User: The binder covers a helix and its flanking loops near the C-terminus of a Pseudomonas CHY-type domain-containing protein.

Target: MQKLNATPLWQCSECNKVHDDEDGARECCMPEIYEIWQCPECKKVHDEEHQAHACCEQLVRCPNCLRDHGAGSLMAFAIRVAGHCSQCNPFFSIEHTLQIEDQFAEFTGDSRRLNS

Starting minibinder: NSEERRILEERLRDRVARFFALIKKQASLDFSDGELKILLDAIENFKAELKRLIKIVESEEIKSYFKSVAEELEAIYIKLNQ

Folding the sequences together gives this model.
Amino acid sequence: MQKLNATPLWQCSECNKVHDDEDGARECCMPEIYEIWQCPECKKVHDEEHQAHACCEQLVRCPNCLRDHGAGSLMAFAIRVAGHCSQCNPFFSIEHTLQIEDQFAEFTGDSRRLNS
Amino acid sequence: NSEERRILEERLRDRVARFFALIKKQASLDFSDGELKILLDAIENFKAELKRLIKIVESEEIKSYFKSVAEELEAIYIKLNQ
Repeated sequence: MQKLNATPLWQCSECNKVHDDEDGARECCMPEIYEIWQCPECKKVHDEEHQAHACCEQLVRCPNCLRDHGAGSLMAFAIRVAGHCSQCNPFFSIEHTLQIEDQFAEFTGDSRRLNS
Repeated sequence: NSEERRILEERLRDRVARFFALIKKQASLDFSDGELKILLDAIENFKAELKRLIKIVESEEIKSYFKSVAEELEAIYIKLNQ
């Protein structure tokens, strides 16, 4: 003879999923909000900005020399801030140098210096 | 605050020094006419930028350094245009 005991279960009111502990049900549909990034070409979503820029091998073309650079590279930031890459023109104003290096460091968590 | 300003001014001095070293290295090389124009434009822009920085930097030591760099840039510019 099988002996049966009643066991409490917990149901999420949002999706009706049943959990074997109360905390699981409370957290079931509670949103965790965080920043995500969408690739501009294919619209896929990524956890990191650099992944979205590299998703379809996104390139930034230097308007001065037409060389292609990865969208998350230091040179891509140089092009966005100063309008040229260091391959065709290695000279950046002090203001632009600070902006490029600071933006790259914030984006990647890595510090690189121009013309190093 | 004064520490934040000191750090900023030291960052500015470092970037000026590195850019000046790049200018001196490039000025010692042979150039095409296109490369020379790029260098001369960079020197003019750098001199203008130094003039602005000299007005806003509080450290007299850093201000004096920027003035000396500006003087050397003028000499390099004149030599390259001859």

How do they meet?

Model: All structures and outcomes here are predictions from modeled complexes, not measurements. Binder residues run to 82, so every higher number belongs to the target. Target Phe91 nestles among Phe19, Leu22, Ile23 and Gln26 of binder helix 1 and Ile38, Leu39 and Ala42 of helix 2. Target Ile94 meets Arg15, Val16, Phe19, Phe46 and Glu49, while binder arginines pair with Glu101 and Asp102. Each trial is compared with the template, the best design so far.

User: What happens with p.Arg11Ile, p.Phe19Tyr and p.Ala42Glu?

Model: The calculation strongly disfavors them, finding no reliable placement. Isoleucine cannot keep Arg11's salt bridge to Asp102, and the other changes bring polar groups toward Phe91. Any could be responsible.

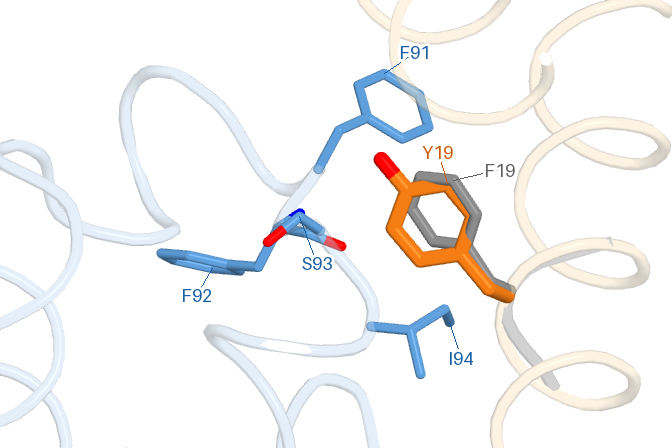
Binder p.Phe19Tyr overlaid on the earlier pose near Phe91 and Ile94, with the old side chain gray, the new orange and target residues blue. Each close-up shows one of several predicted models, with close polar atoms joined by dashes; some don't hold up in repeat predictions, and the text doesn't count them.

User: And p.Ile23Glu?

Model: It is strongly disfavored, and the pose becomes uncertain. Ile23 lies against target Phe91, where burying a charge is probably costly.

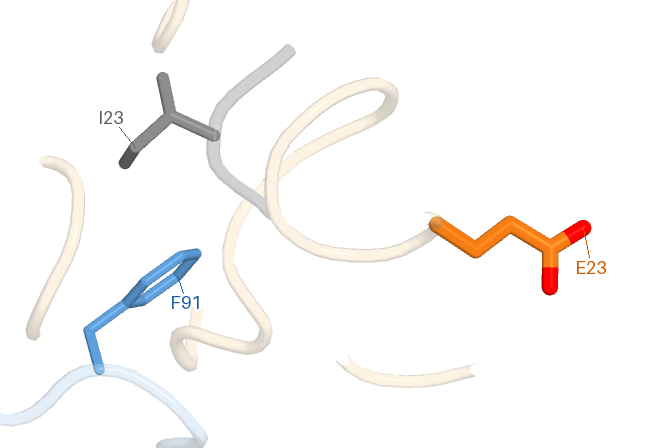
Binder p.Ile23Glu overlaid on the earlier pose beside target Phe91.

User: What about p.Arg18Leu?

Model: This is favored and becomes the template. Arg18 pairs with Glu101 and hydrogen-bonds to the Leu114 backbone, but presses against the positive Arg113. Leucine only grazes Arg113 and Asn115, so relieved repulsion may outweigh the lost bonds. Binder Arg15 also trades contact with Leu98 for Arg113.

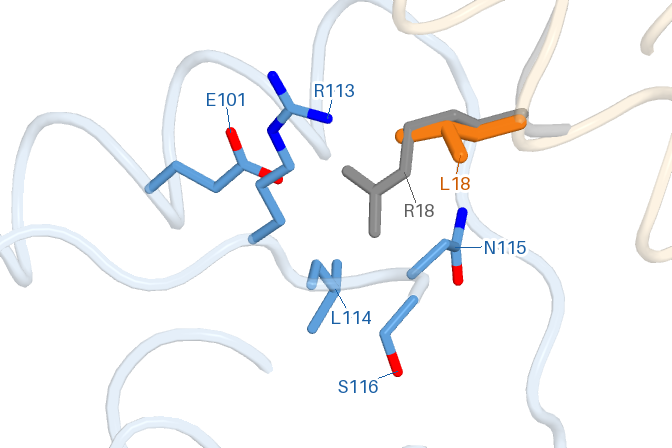
Binder p.Arg18Leu with target Glu101, Arg113, Leu114 and Asn115.

User: How does p.Leu53Tyr fare?

Model: The calculation strongly disfavors it and settles on no dependable complex. Leu53 has no consistent target contact, so contacts don't explain this. The larger ring might disturb the binder's own packing.

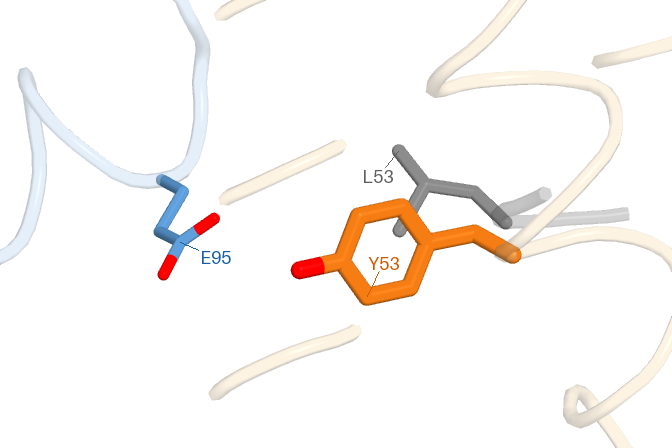
Binder p.Leu53Tyr overlaid on the earlier pose near target Glu95.

User: And p.Phe19Leu?

Model: It is heavily disfavored, with no trustworthy pose. Phe19 touches both Phe91 and Ile94. Leucine may fit that space poorly despite being hydrophobic, though no new contacts are available to show why.

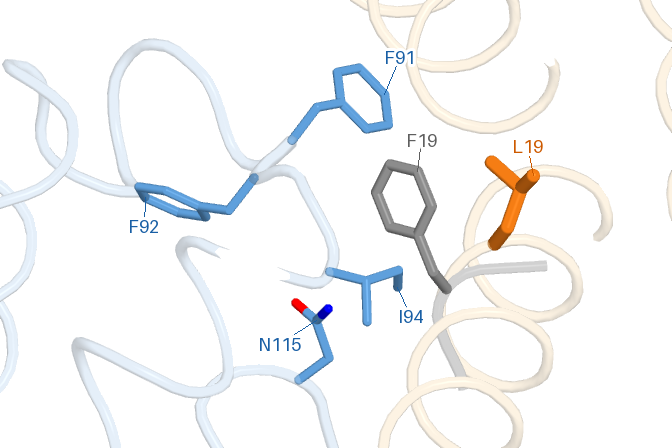
Binder p.Phe19Leu overlaid on the earlier pose near target Phe91 and Ile94.

User: Suppose p.Arg15Lys, p.Leu18Pro and p.Phe19Tyr come together?

Model: They are disfavored. Lys15 retains the Glu101 salt bridge, and Tyr19 keeps its packing while adding a hydrogen bond to the Phe92 backbone. However, Pro18 scarcely reaches Asn115, and binder Asp14 loses a salt bridge to Arg113. Proline may distort helix 1, but its effect isn't isolated.

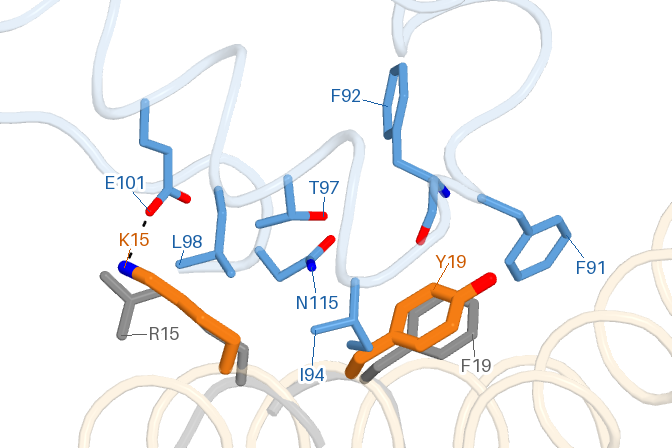
Binder p.Arg15Lys and p.Phe19Tyr with target Phe91, Phe92, Ile94 and Glu101.

User: What does p.Leu8Arg do?

Model: The calculation favors it, so it joins the template. Neither side chain contacts the target steadily, but binder Arg11 gains a salt bridge to Glu101, and Arg15 now packs against that glutamate. The benefit seems indirect, perhaps from extra positive charge near an acidic patch.

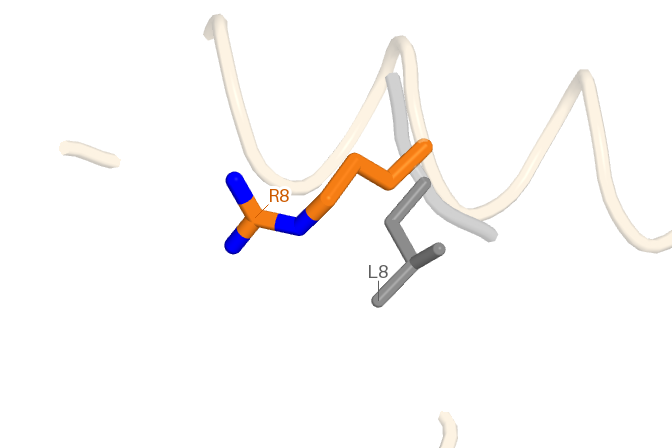
Binder p.Leu8Arg, with no target residue close enough to draw.

User: How about p.Glu4Ala, p.Gln26Val and p.Leu53Tyr?

Model: The set is strongly disfavored. Position 4 stays off the interface, Val26 still touches Phe91, and Tyr53 reaches Ile94. Meanwhile binder Val16 leaves Ile94, and the Arg11–Glu101 and Asp14–Arg113 salt bridges break. Tyr53 is the likeliest cause, given its earlier result alone.

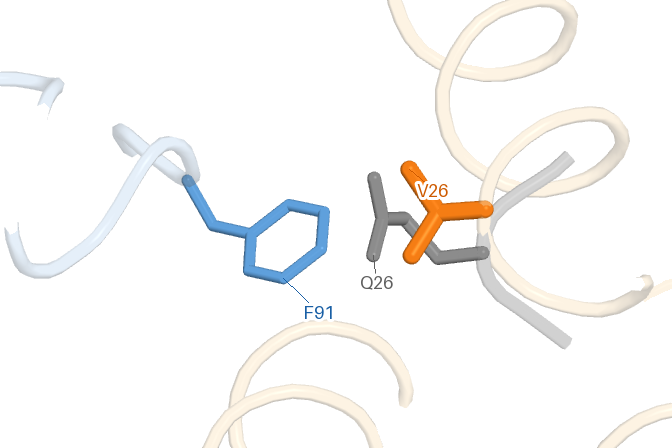
Binder p.Gln26Val beside target Phe91.

User: And p.Arg11Val, p.Leu18Tyr and p.Leu22Glu?

Model: These are sharply disfavored, leaving the binder's position unresolved. Valine cannot reproduce Arg11's salt bridges to Glu101 and Asp102, tyrosine adds bulk near Asn115, and glutamate charges another neighbor of Phe91. Their effects can't be separated.

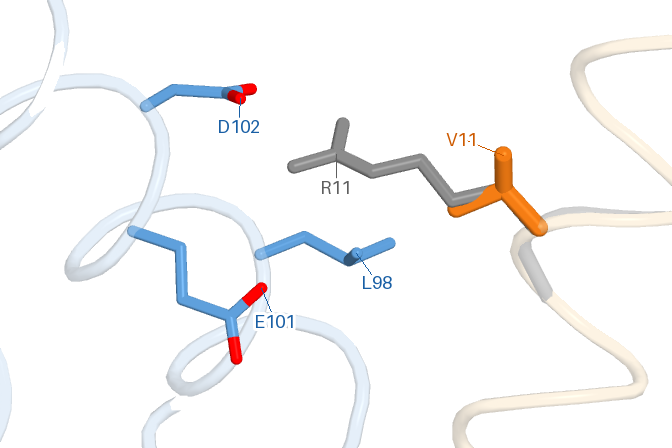
Binder p.Arg11Val overlaid on the earlier pose near target Leu98, Glu101 and Asp102.

User: What comes of p.Leu22Val, p.Ile23Val and p.Glu49Gly?

Model: The calculation strongly disfavors them and yields no convincing pose. The valines shorten side chains that cover Phe91. Glycine removes the carboxylate that hydrogen-bonds to the backbone of Ile94 and Glu95, and may loosen helix 2. Either half of the interface could suffer.

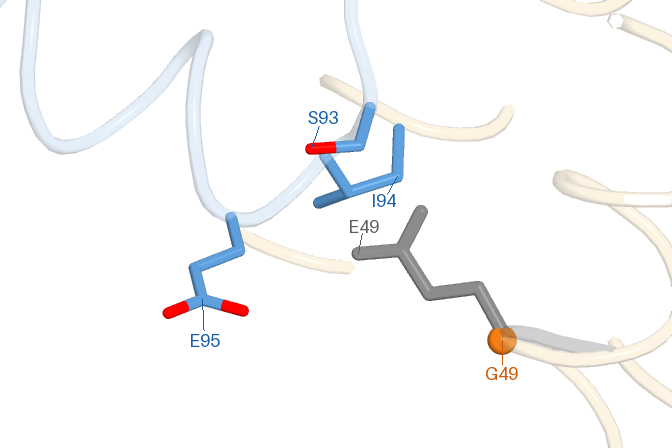
Binder p.Glu49Gly overlaid on the earlier pose near target Ser93, Ile94 and Glu95.

User: What about p.Arg15Glu, p.Phe19Arg and p.Ala42Ile?

Model: They are strongly disfavored. Glu15 pairs with Arg113 but now faces the negative Glu101. Arg19 hydrogen-bonds to Thr97 and the backbone of Phe92 and Ser93, yet positions 19, 22 and 42 all lose Phe91, and Val16 loses Ile94. The new polar bonds apparently cannot replace that packing.

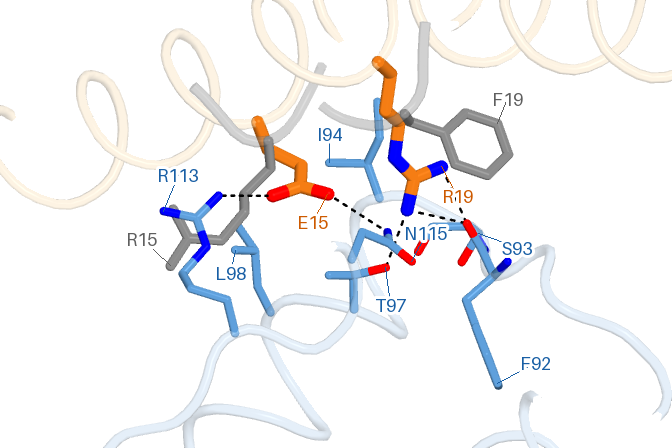
Binder p.Arg15Glu and p.Phe19Arg with target Phe92, Ser93, Ile94, Thr97 and Arg113.

User: And p.Arg15Glu with p.Ala42Arg and p.Glu49Asp?

Model: This combination is heavily disfavored, with no secure placement. Glu15 could repel Glu101, Arg42 could crowd Phe91, and the shorter Asp49 might not reach the target backbone. None is tested alone here.

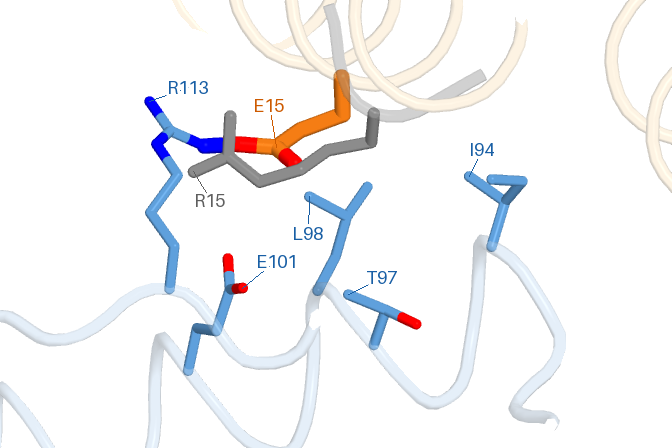
Binder p.Arg15Glu near target Ile94, Glu101 and Arg113.

User: How do p.Leu12Ile, p.Leu18Asp and p.Phe19Asn fare?

Model: The calculation favors them, and all three enter the template. Ile12, like leucine, only brushes Ile94 and Leu98. Asp18 exchanges packing on Asn115 for a salt bridge to Arg113. Asn19 gives up Phe91 but keeps Ile94, and Arg15 gains Thr97. The new charge pair is a plausible contributor, though credit belongs to the group. Position 19 evidently need not be aromatic in this setting.

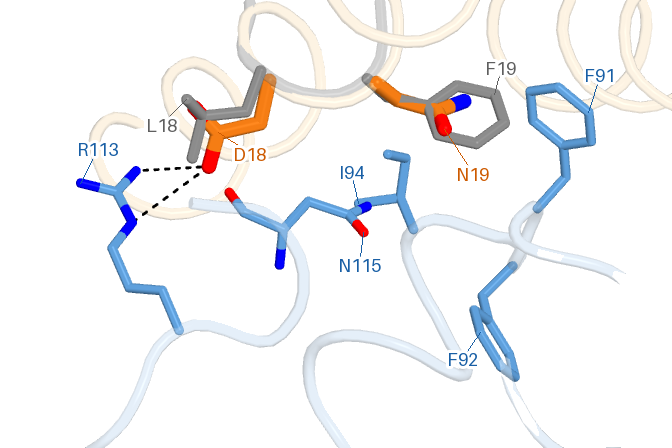
Binder p.Phe19Asn and p.Leu18Asp with target Phe91, Ile94, Arg113 and Asn115.

User: What about p.Arg11Lys?

Model: It is neither favored nor disfavored, so the template keeps arginine. Lysine loses the Glu101 salt bridge but retains the one to Asp102 and the packing on Leu98, which appear sufficient.

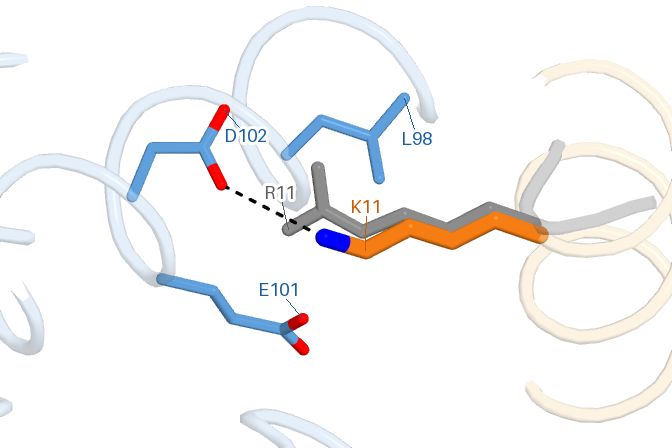
Binder p.Arg11Lys with target Leu98, Glu101 and Asp102.

User: And p.Gln26Val by itself?

Model: The calculation is indifferent, and Gln26 stays. Both side chains rest against Phe91. This suggests valine was not the main problem in its earlier combination, although the template has since changed.

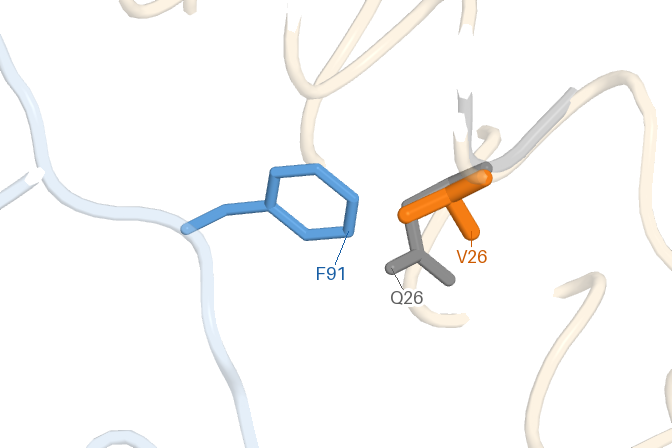
Binder p.Gln26Val on its own, beside target Phe91.

User: What does p.Arg15Thr do?

Model: It comes out about level and isn't carried forward. Threonine keeps Ile94 and Thr97 and adds Leu98. It forfeits the Glu101 salt bridge but also escapes repulsion from Arg113, so gains and losses may cancel.

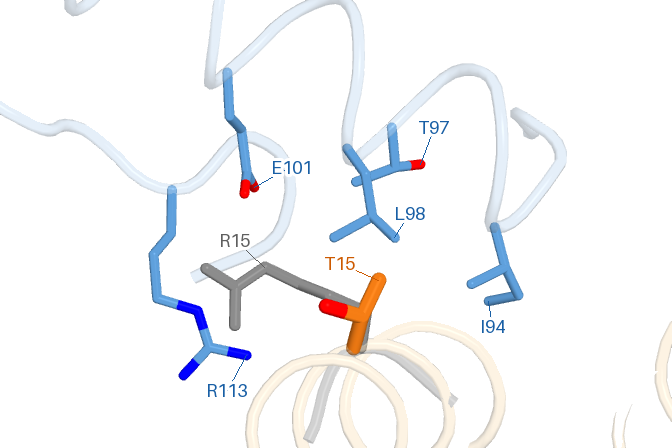
Binder p.Arg15Thr with target Ile94, Thr97, Leu98, Glu101 and Arg113.

User: How about p.Arg11His, p.Leu39Ile and p.Phe46Lys?

Model: They are strongly disfavored. Ile39 still meets Phe91, but His11 lets go of Leu98, Glu101 and Asp102. Lys46 swaps packing on Ile94 for a hydrogen bond to the Phe92 backbone. Although Ile12 settles onto Ile94, Asn19 leaves it, and Glu49 loses its bond to Glu95. The changes at 11 and 46 are both plausible causes.

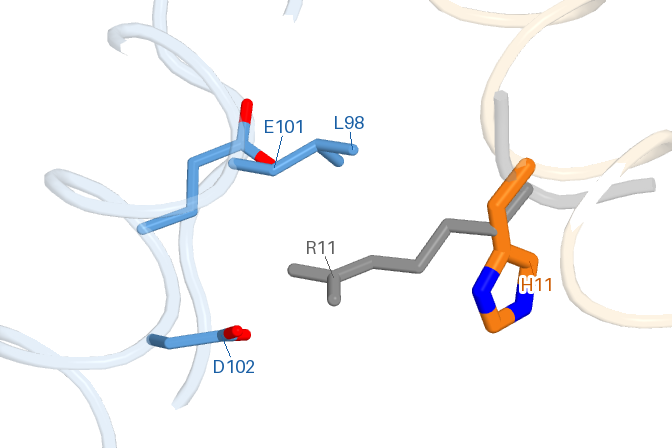
Binder p.Arg11His with target Leu98, Glu101 and Asp102.

User: And p.Glu49Leu?

Model: The calculation strongly disfavors it. Leucine still touches Ile94 but cannot accept hydrogen bonds from the backbone of Ile94 and Glu95. Binder Phe46 also slips off Ile94, and Arg15 off Thr97. Glu49 probably caps the start of the target helix, holding the neighboring contacts in register.

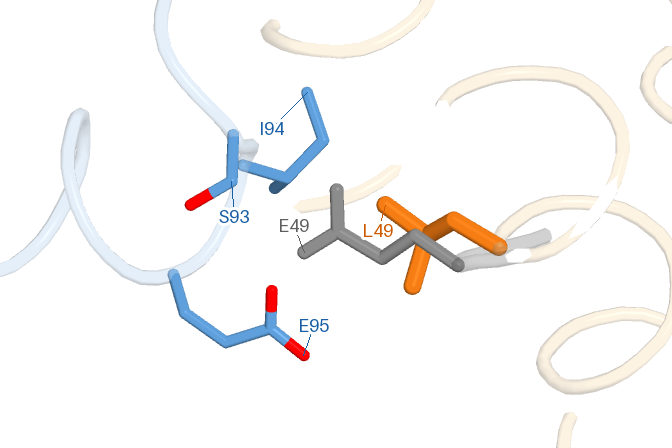
Binder p.Glu49Leu with target Ser93, Ile94 and Glu95.

User: Which design is best overall, and what does this target want?

Model: The best carries p.Leu8Arg, p.Leu12Ile, p.Arg18Asp and p.Phe19Asn relative to the start. The calculation strongly favors it over that design and models its interface with confidence.

Best design: NSEERRIREERIRDRVADNFALIKKQASLDFSDGELKILLDAIENFKAELKRLIKIVESEEIKSYFKSVAEELEAIYIKLNQ

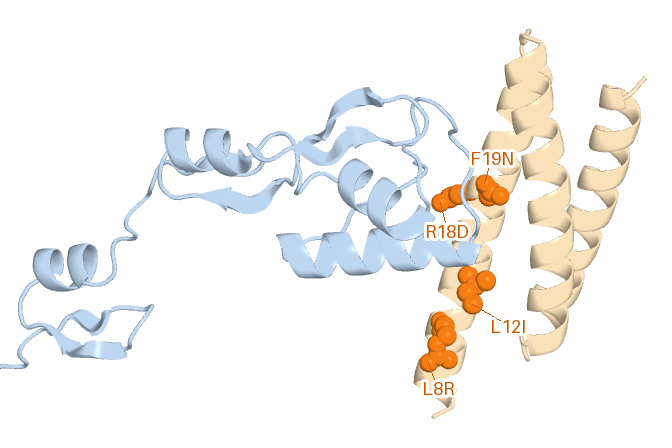
The final complex, with the target pale blue, the binder pale orange and side chains differing from the start as orange spheres.

The predictions favor an uncharged, largely hydrophobic pocket for target Phe91, built from binder Leu22, Ile23, Ile38, Leu39 and Ala42, with glutamine or valine at 26. They favor covering Ile94 with Val16 and Phe46, and keeping Glu49 bonded to the target backbone there. Position 19 depends on context: phenylalanine outperforms leucine, while asparagine works alongside Ile12 and Asp18.

Around the edge, the predictions prefer arginine or lysine at 11 facing Asp102, arginine over leucine at 8, and no positive charge at 18, where aspartate can pair with Arg113. Position 15 accepts arginine or threonine. The clearest changes to avoid are glutamate at 23, leucine at 49 and tyrosine at 53, each strongly disfavored on its own.